# A minibinder against cyclic pyranopterin monophosphate synthase

## The starting design and how it sits

The starting design is a helical minibinder of 91 residues, set against a helix and nearby loops of bacterial cyclic pyranopterin monophosphate synthase. All structures and effects on binding here are a prediction model's best guesses, and none is measured.

Target sequence: MAESSPLSHLDEHGAARMVDVSAKADTTREATAEGYVHMEAATLALIQQGGIPKGDVIAVARVAGIMAAKQTSTLIPMCHPLPITGVTVDLASTTETTLHITATVKTTGKTGVEMEALTAVSVAALTVYDMCKAVDRAMRIESVRLLAKSGGKSGTYTAPA

Starting binder sequence: SRKRRRLIRILRQIEKGLGEVAKEKVDEVTRDQVELAEKNFLISVKLALGFDRDIAEALLDLVQRMDKKVKHPKVKKIIRLEIEFLKTALA

The predicted pose of the binder on its target:
């Protein structure tokens, strides 16, 4: 239960020294990250056809990425717990040999969610590798980066193409 | 609450089913499905302790896809109990 302190700039002795920081509205903040998993064409075909014995790779990786976003503060020591209000993780092929992963994380709070989005992509990619390594040990996870963020005091960021 | 008691009852049924199938010799595909069902169960226990809609919805999608592919009757029963748990939790 958050309760704002009702303080005035105008107490009797000019001790308007306390600004109620809880009166500042939390802002909606969003970050999107991406990454890529490169593999043999036969491996990606198996993923898309449901031929990987350990299960539906995309569905499992999506669960893993969402969980990872919500566990980021337990993995990245300088990240504090945040009230995440939404996470999506999407995986789609962009070529016959490339699986593209994006994660979008939303919060209403005072800090951004860039690390949560990056962690979601990273763990989803690791899950793809883990489920497919018996078929394609040479898979590569590449190009994990922040694509975009919005909200907060630093403003909007969009990565170069 | 009634919802919480129902969720716990379903979890106990899943745990019992997992224990029963763990005693069987099964082929590699079925073993992989059992292992994933065990992971789904652990996530479901966490959801009962602290509900998370994003995780519950993603897990429901995963388990429904498993239901279409699993053939072993005991594993299929576990998967359907996981679906029931998640639908109850999301309701």
């Amino acid at each position: 239960m958050a309760e704002s302190s009702p303080l005035s700039h105008l107490d009797e002795h000019g001790a308007a020294r306390m600004v109620d920081v809880s009166a500042k509205a939390d802002t909606t903040r969003e970050a999107t990250a991406e990454g890529y998993v490169h593999m043999e064409a036969a491996t990606l075909a198996l993923i898309q056809q449901g031929g990987i014995p350990k299960g539906d790779v995309i569905a499992v990786a999506r669960v893993a990425g969402i969980m990872a976003a919500k566990q980021t503060s337990t993995l990245i020591p300088m990240c504090h717990p945040l009230p995440i209000t939404g996470v999506t993780v999407d995986l789609a092929s962009t070529t016959e040999t490339t699986l593209h992963i994006t994660a979008t994380v939303k919060t209403t709070g005072k800090t951004g969610v860039e690390m949560e989005a990056l962690t979601a992509v990273s763990v989803a990619a690791l899950t793809v590798y883990d489920m497919c390594k018996a078929v394609d040990r040479a898979m590569r996870i590449e190009s994990v980066r922040l694509l975009a963020k919005s909200g907060g005091k630093s403003g909007t960021y969009t990565a170069p193409a | 609450s009634r919802k919480r008691r129902r969720l716990i009852r379903i979890l106990r049924q899943i745990e019992k089913g997992l224990g029963e199938v763990a005693k069987e010799k099964v082929d590699e595909v079925t073993r992989d499905q059992v292992e994933l069902a065990e992971k789904n169960f652990l996530i479901s226990v966490k959801l009962a302790l602290g509900f998370d809609r994003d995780i519950a919805e993603a897990l429901l999608d995963l388990v429904q896809r498993m239901d279409k592919k699993v053939k072993h009757p005991k594993v299929k029963k576990i998967i359907r109990l996981e679906i029931e748990f998640l639908k109850t939790a999301l309701a």

The binder's second and third helices form the contact face, whose middle is hydrophobic. Binder L36 rests on target V60, A58 on target V63, and L62 across target A59, V60 and V63. Binder I43 and I55 both meet target M67, and I55 also reaches target K70.

Polar residues ring this patch. Binder D52 and D54 form salt bridges with target K70, and D54 also hydrogen bonds to the backbone of target V87. Binder D61 pairs with target R62, and binder R65 with target D56. Binder K69 hydrogen bonds to the backbone of target G50, while binder D32 lies against the target's loop residues P53 and K54.

## Along the target helix

With D to N at position 52 in place, the target is predicted to be engaged worse than by the running best, here the starting design. In this binder loop, asparagine still leans on target K70 but has no charge for the salt bridge. Binder D54 also loses its packing and salt bridge with that lysine, which suggests that D52 helps hold it where both aspartates can reach it. D52 stays.

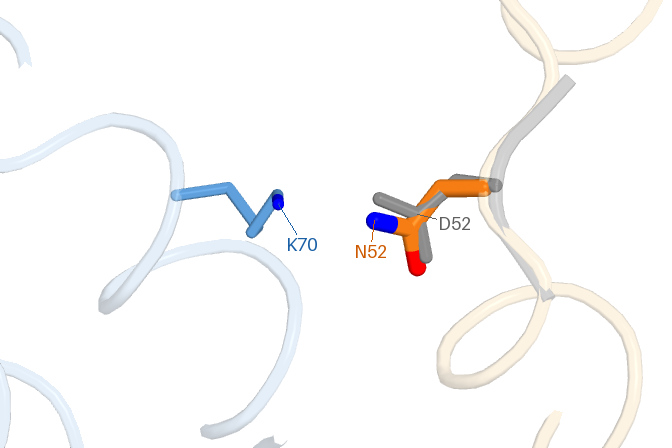
D to N at binder position 52 beside target K70, with the old side chain in gray, the new one in orange and the target's residues in blue. Dashes in these pictures mark polar contacts in a single prediction; the text goes by what most predictions agree on, which may be fewer bonds.

For D to M at position 61, computed affinity is diminished versus the running best. The aspartate on the third helix pairs with target R62, whereas methionine only grazes it, and binder D32 loses its contact with target P53 as well. The mutant apparently gives up a charge pair for very little packing, and it is dropped.

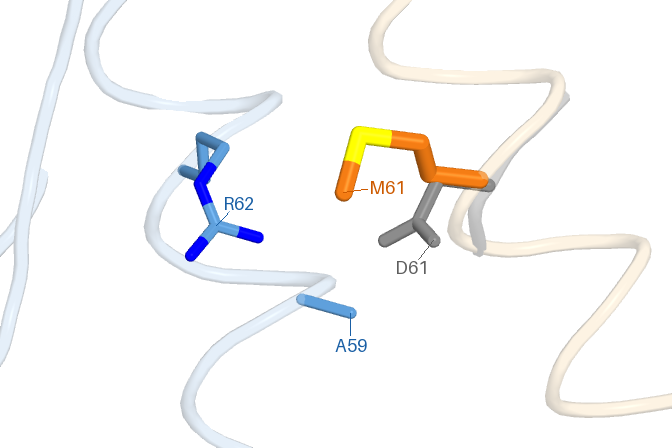
D to M at binder position 61, with target A59 and R62.

Versus the running best, A to I at position 58 is predicted to bind far worse. Alanine sits against target V63 in the middle of the interface, and the mutant cannot be placed on the target with confidence. A likely reason is that a methyl group fits between the helices while a larger side chain forces them apart. A58 stays.

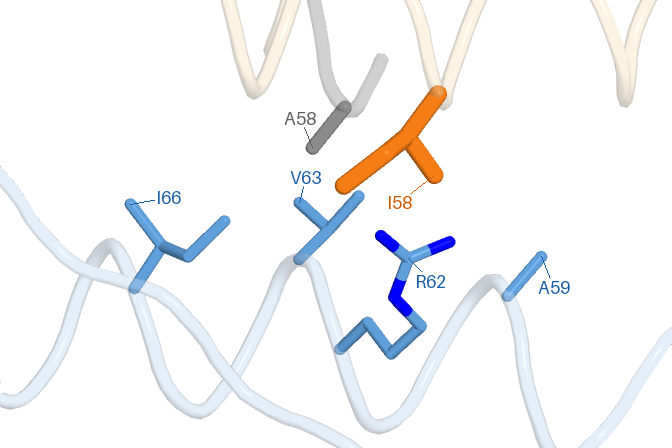
A to I at binder position 58, with target A59, R62, V63 and I66.

## The target's P53 loop and V87 strand

The mutant with D to Y at position 32 probably binds the target far better, going by the prediction. Both side chains pack against target P53 and K54, so the partners are unchanged. The gain plausibly comes from the kind of surface offered, since an aromatic ring covers a proline ring and the aliphatic stem of a lysine better than a small carboxylate does. This mutant becomes the running best.

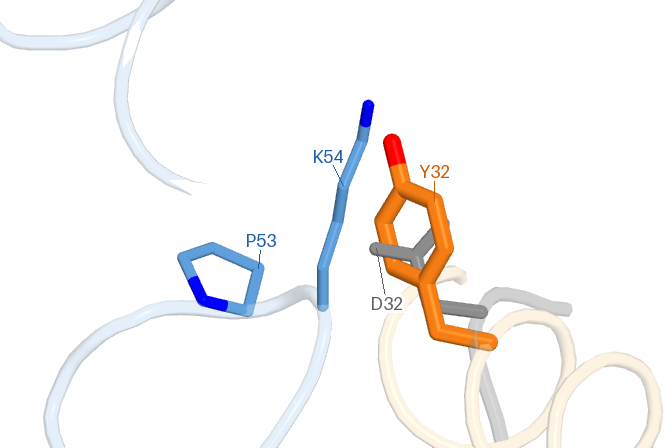
D to Y at binder position 32, with target P53 and K54.

The binder with D to H at position 54 loses much of its predicted affinity. Aspartate packs against target K70 and G86, pairs with the lysine's charge and hydrogen bonds to the backbone of target V87. Histidine touches target K70, T85 and V87 and hydrogen bonds to the lysine, but both the salt bridge and the backbone bond are gone. Its new contacts seem a poor substitute for those two, and D54 is kept.

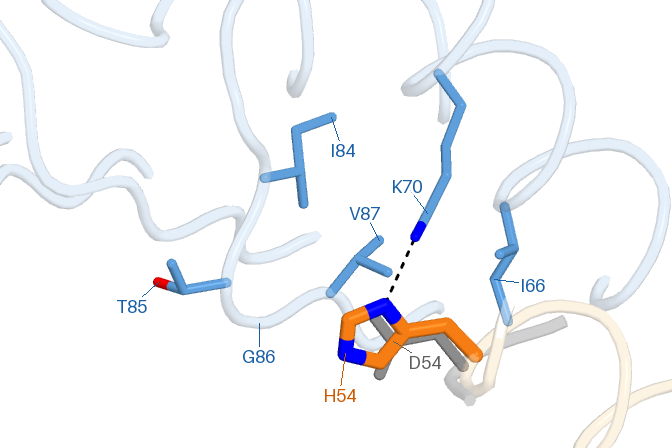
D to H at binder position 54, with target I66, K70 and I84 through V87.

Relative to the running best, combining G to V at position 17, Y to D at position 32 and E to M at position 82 seems to strongly disfavor the modelled complex. Positions 17 and 82 have no stable contact with the target before or after. D32 still meets target P53 and K54, while binder I55 slips off target K70. Undoing the tyrosine's large gain could account for the result, though the other two mutations are not tested separately. None is carried forward.

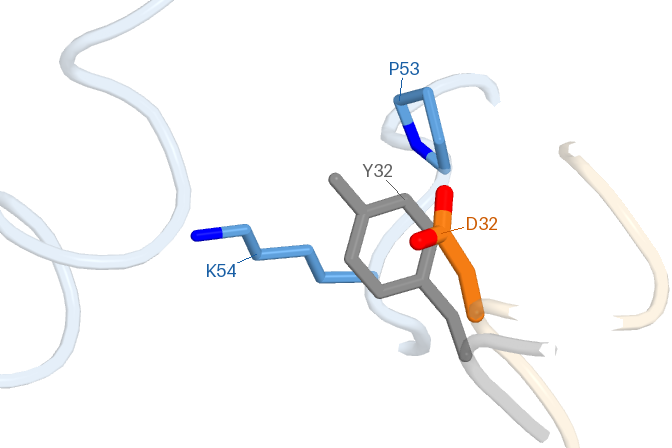
Y to D at binder position 32, with target P53 and K54.

## The hydrophobic patch and its surroundings

With Q to A at position 33, I to T at position 55 and I to V at position 79 in place, the target is expected to be engaged worse than by the running best. Only position 55 is in steady contact, and threonine there keeps target M67 but loses target K70. A polar group beside the methionine may be unwelcome, or the other two mutations may unsettle the binder's fold. The causes cannot be separated, and the mutant is set aside.

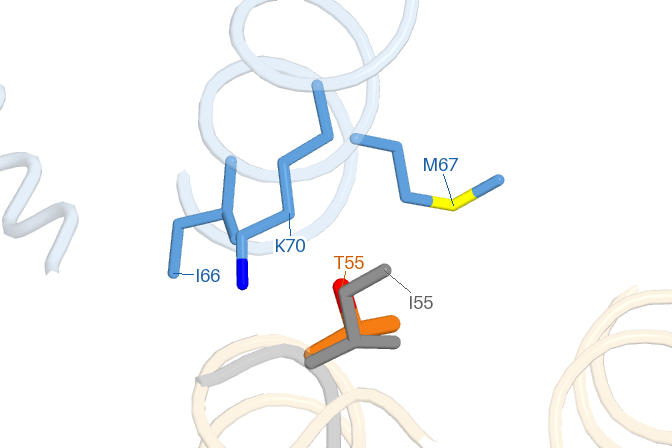
I to T at binder position 55, with target I66, M67 and K70.

For A to L at position 58, predicted affinity is greatly diminished versus the running best. Where alanine rests on target V63, leucine leaves the binder without a reliable placement. Leucine and isoleucine branch differently yet fare alike, which points to size as the problem. The running best keeps its alanine.

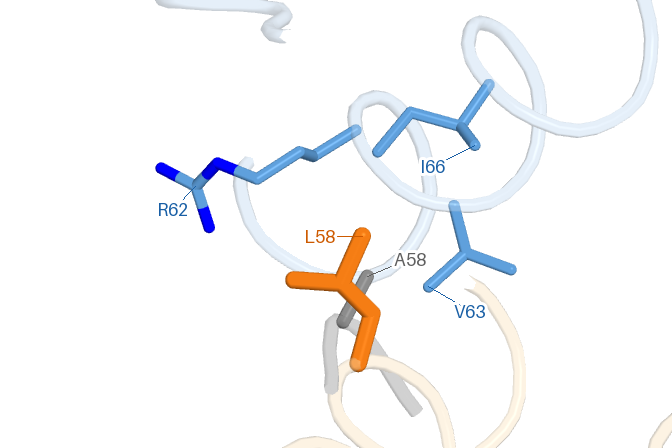
A to L at binder position 58, with target R62, V63 and I66.

Versus the running best, L to I at position 59 is computed to bind about equally well. Leucine only brushes target V63, whereas isoleucine packs against it. The closer contact brings no evident benefit, so L59 remains.

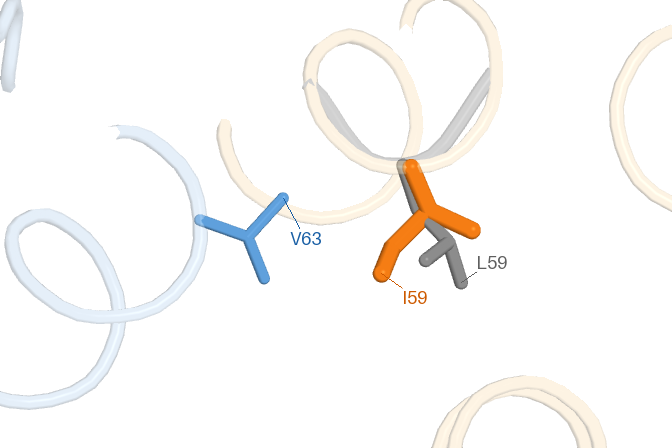
L to I at binder position 59, with target V63.

The mutant with A to L at position 48 probably binds the target better, as modelled. Neither residue at this site on the second helix makes lasting contact with the target, so the contacts do not explain the gain. Leucine might improve packing within the binder, but that is conjecture. L48 joins Y32 in the running best.

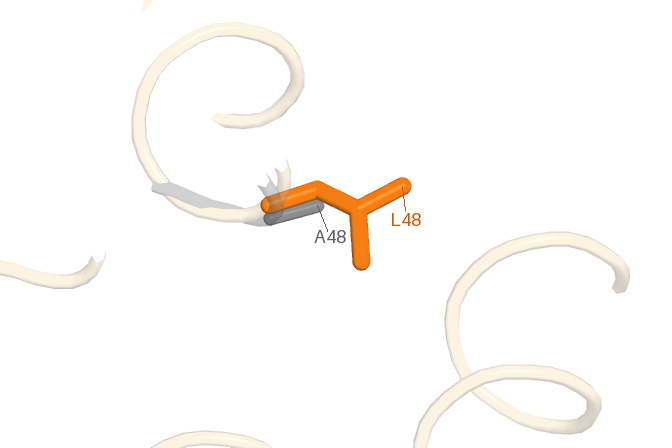
A to L at binder position 48, with no target residue near enough to be drawn.

The binder with L to R at position 62 suffers a large loss of predicted affinity. Leucine spans target A59, V60 and V63, and with arginine no trustworthy arrangement of the complex emerges. Those three nonpolar side chains offer nothing to pair with a charge, so burying arginine against them is presumably costly. L62 stays.

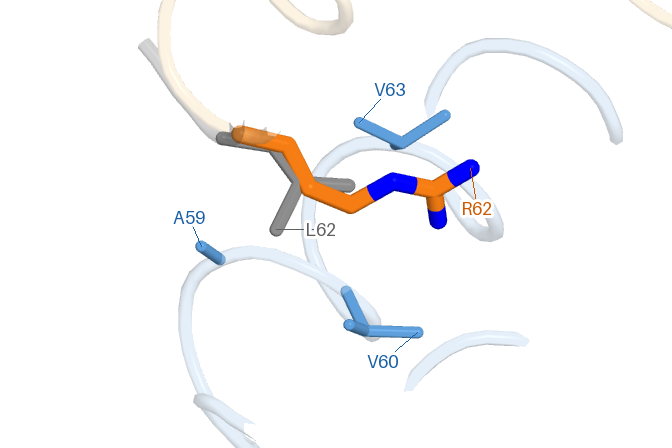
L to R at binder position 62, with target A59, V60 and V63.

## Outside the contact face

Relative to the running best, combining L to E at position 42, V to A at position 70 and A to S at position 91 seems to favor complex formation in the prediction. Binder position 42 lies on the second helix, 70 in a loop and 91 at the end of the chain. None touches the target consistently before or after, so the contacts give no explanation and no single mutation earns the credit. All three enter the running best.

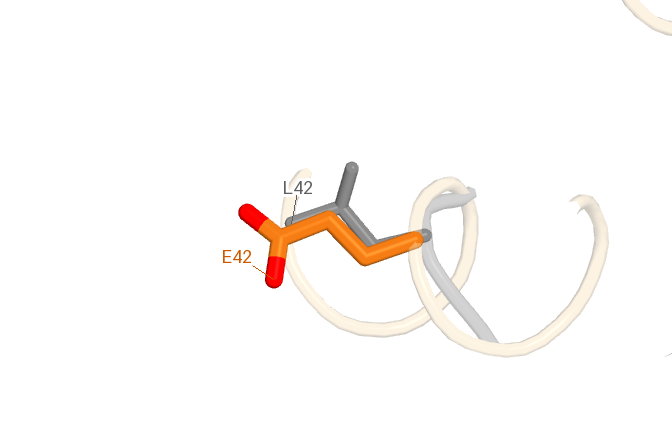
L to E at binder position 42, with no target residue close enough to show.

## Around the rim of the patch

With Y to D at position 32 in place by itself, the target is predicted to be engaged worse than by the running best. Aspartate again keeps the contacts with target P53 and K54. With nothing else changed, the loss supports the idea that the aromatic ring suits this loop better, and Y32 is retained.

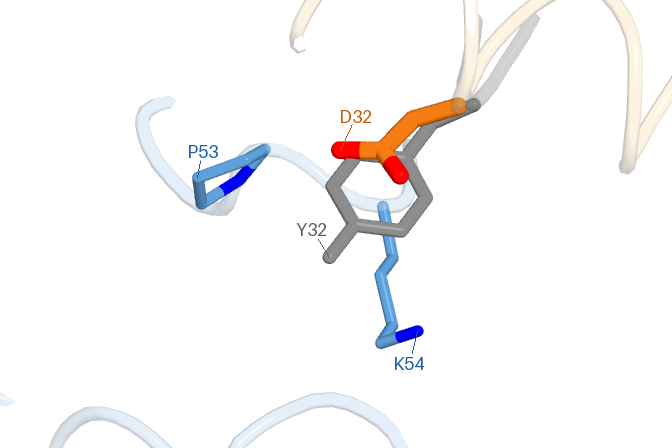
Y to D at binder position 32, beside target P53 and K54.

For I to V at position 55, computed affinity is about the same as that of the running best. The shorter valine holds on to target M67 and lets go of target K70, so that second contact looks dispensable. Its loss is therefore unlikely to be the whole explanation for the earlier threonine-containing mutant. The running best keeps I55.

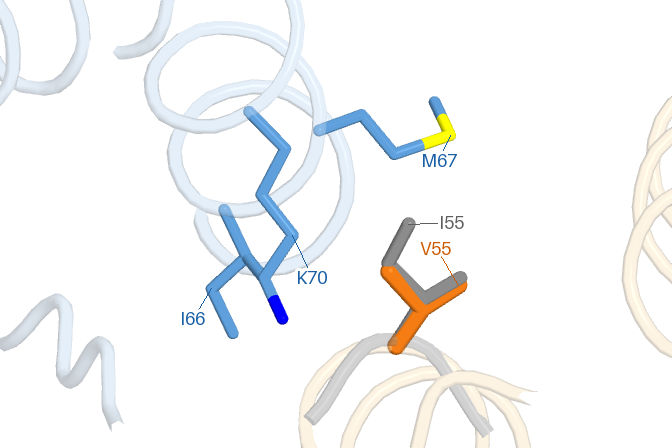
I to V at binder position 55, with target I66, M67 and K70.

Versus the running best, L to Y at position 36 is expected to bind worse. Tyrosine preserves leucine's packing against target V60 and adds a hydrogen bond to the backbone of target K54, so the contacts alone do not account for the decline. The larger, more rigid ring may fit less comfortably here. L36 stays.

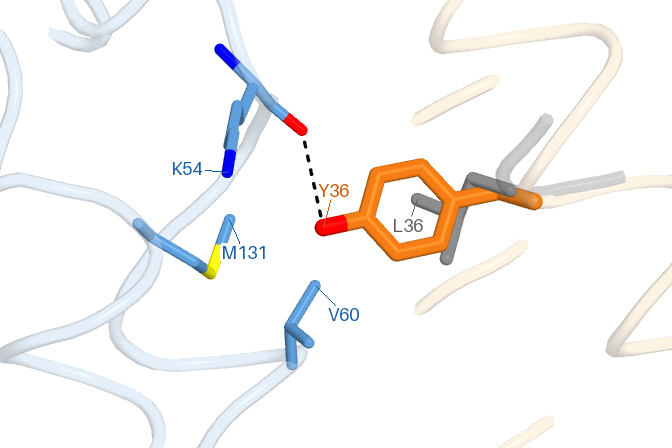
L to Y at binder position 36, with target K54, V60 and M131.

The mutant with Y to L at position 32, D to R at position 52 and K to G at position 69 probably binds far worse, according to the prediction. It has no dependable placement, so its new contacts are unknown. The mutations remove the ring on target P53 and K54, put a positive charge where aspartate pairs with target K70, and delete the side chain that bonds to the backbone of target G50. Any of these could contribute, and none is adopted.

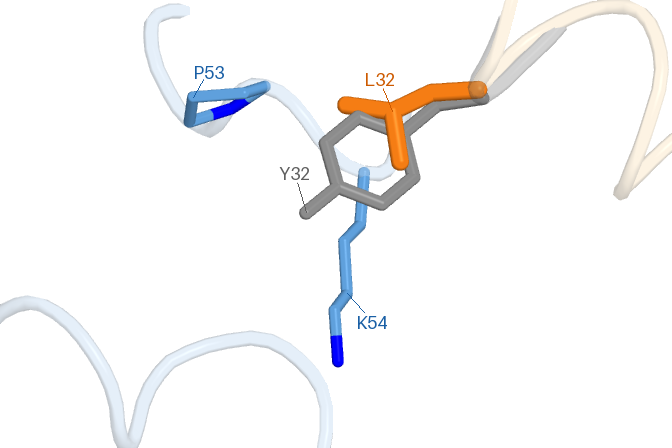
Y to L at binder position 32, with the mutant laid onto the earlier design's pose beside target P53 and K54.

## The resulting interface

The best design overall carries D to Y at position 32, L to E at position 42, A to L at position 48, V to A at position 70 and A to S at position 91. It is predicted to bind far better than the starting design, with a confidently modelled interface. Of the changed residues, only Y32 steadily touches the target.

Final binder sequence: SRKRRRLIRILRQIEKGLGEVAKEKVDEVTRYQVELAEKNFEISVKLLLGFDRDIAEALLDLVQRMDKKAKHPKVKKIIRLEIEFLKTALS

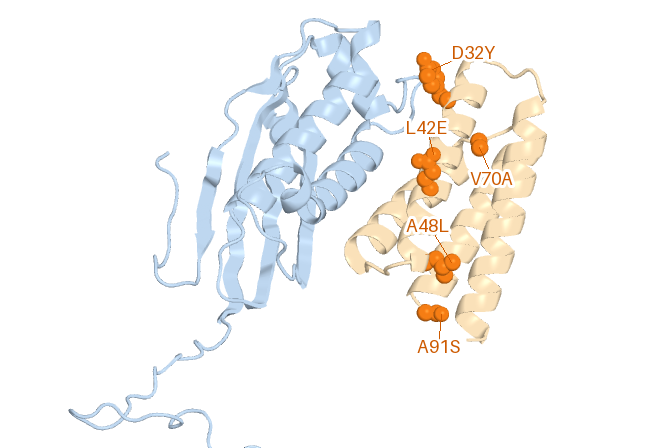
The whole final complex, with the target in pale blue, the binder in pale orange and the side chains that differ from the start as orange spheres.

## What this target wants from a binder

The predictions favor a closely fitted nonpolar center over target A59, V60, V63 and M67. On the binder, that means a small alanine at 58, leucines at 36 and 62, and isoleucine or valine at 55, with either leucine or isoleucine tolerated at 59. Around the center they favor tyrosine at 32 against target P53 and K54, aspartates at 52 and 54 for target K70 and the V87 backbone, and aspartate at 61 for target R62. Binder I43, R65 and K69 also make contacts, but none is tested alone. Positions away from the contact face are worth varying too, since some changes there improve predicted binding.

The predictions argue against bulk at binder position 58, arginine at 62, tyrosine at 36, aspartate at 32 and removal of the negative charge at 52, 54 or 61. An extra contact or hydrogen bond is not enough reason by itself to keep a mutation.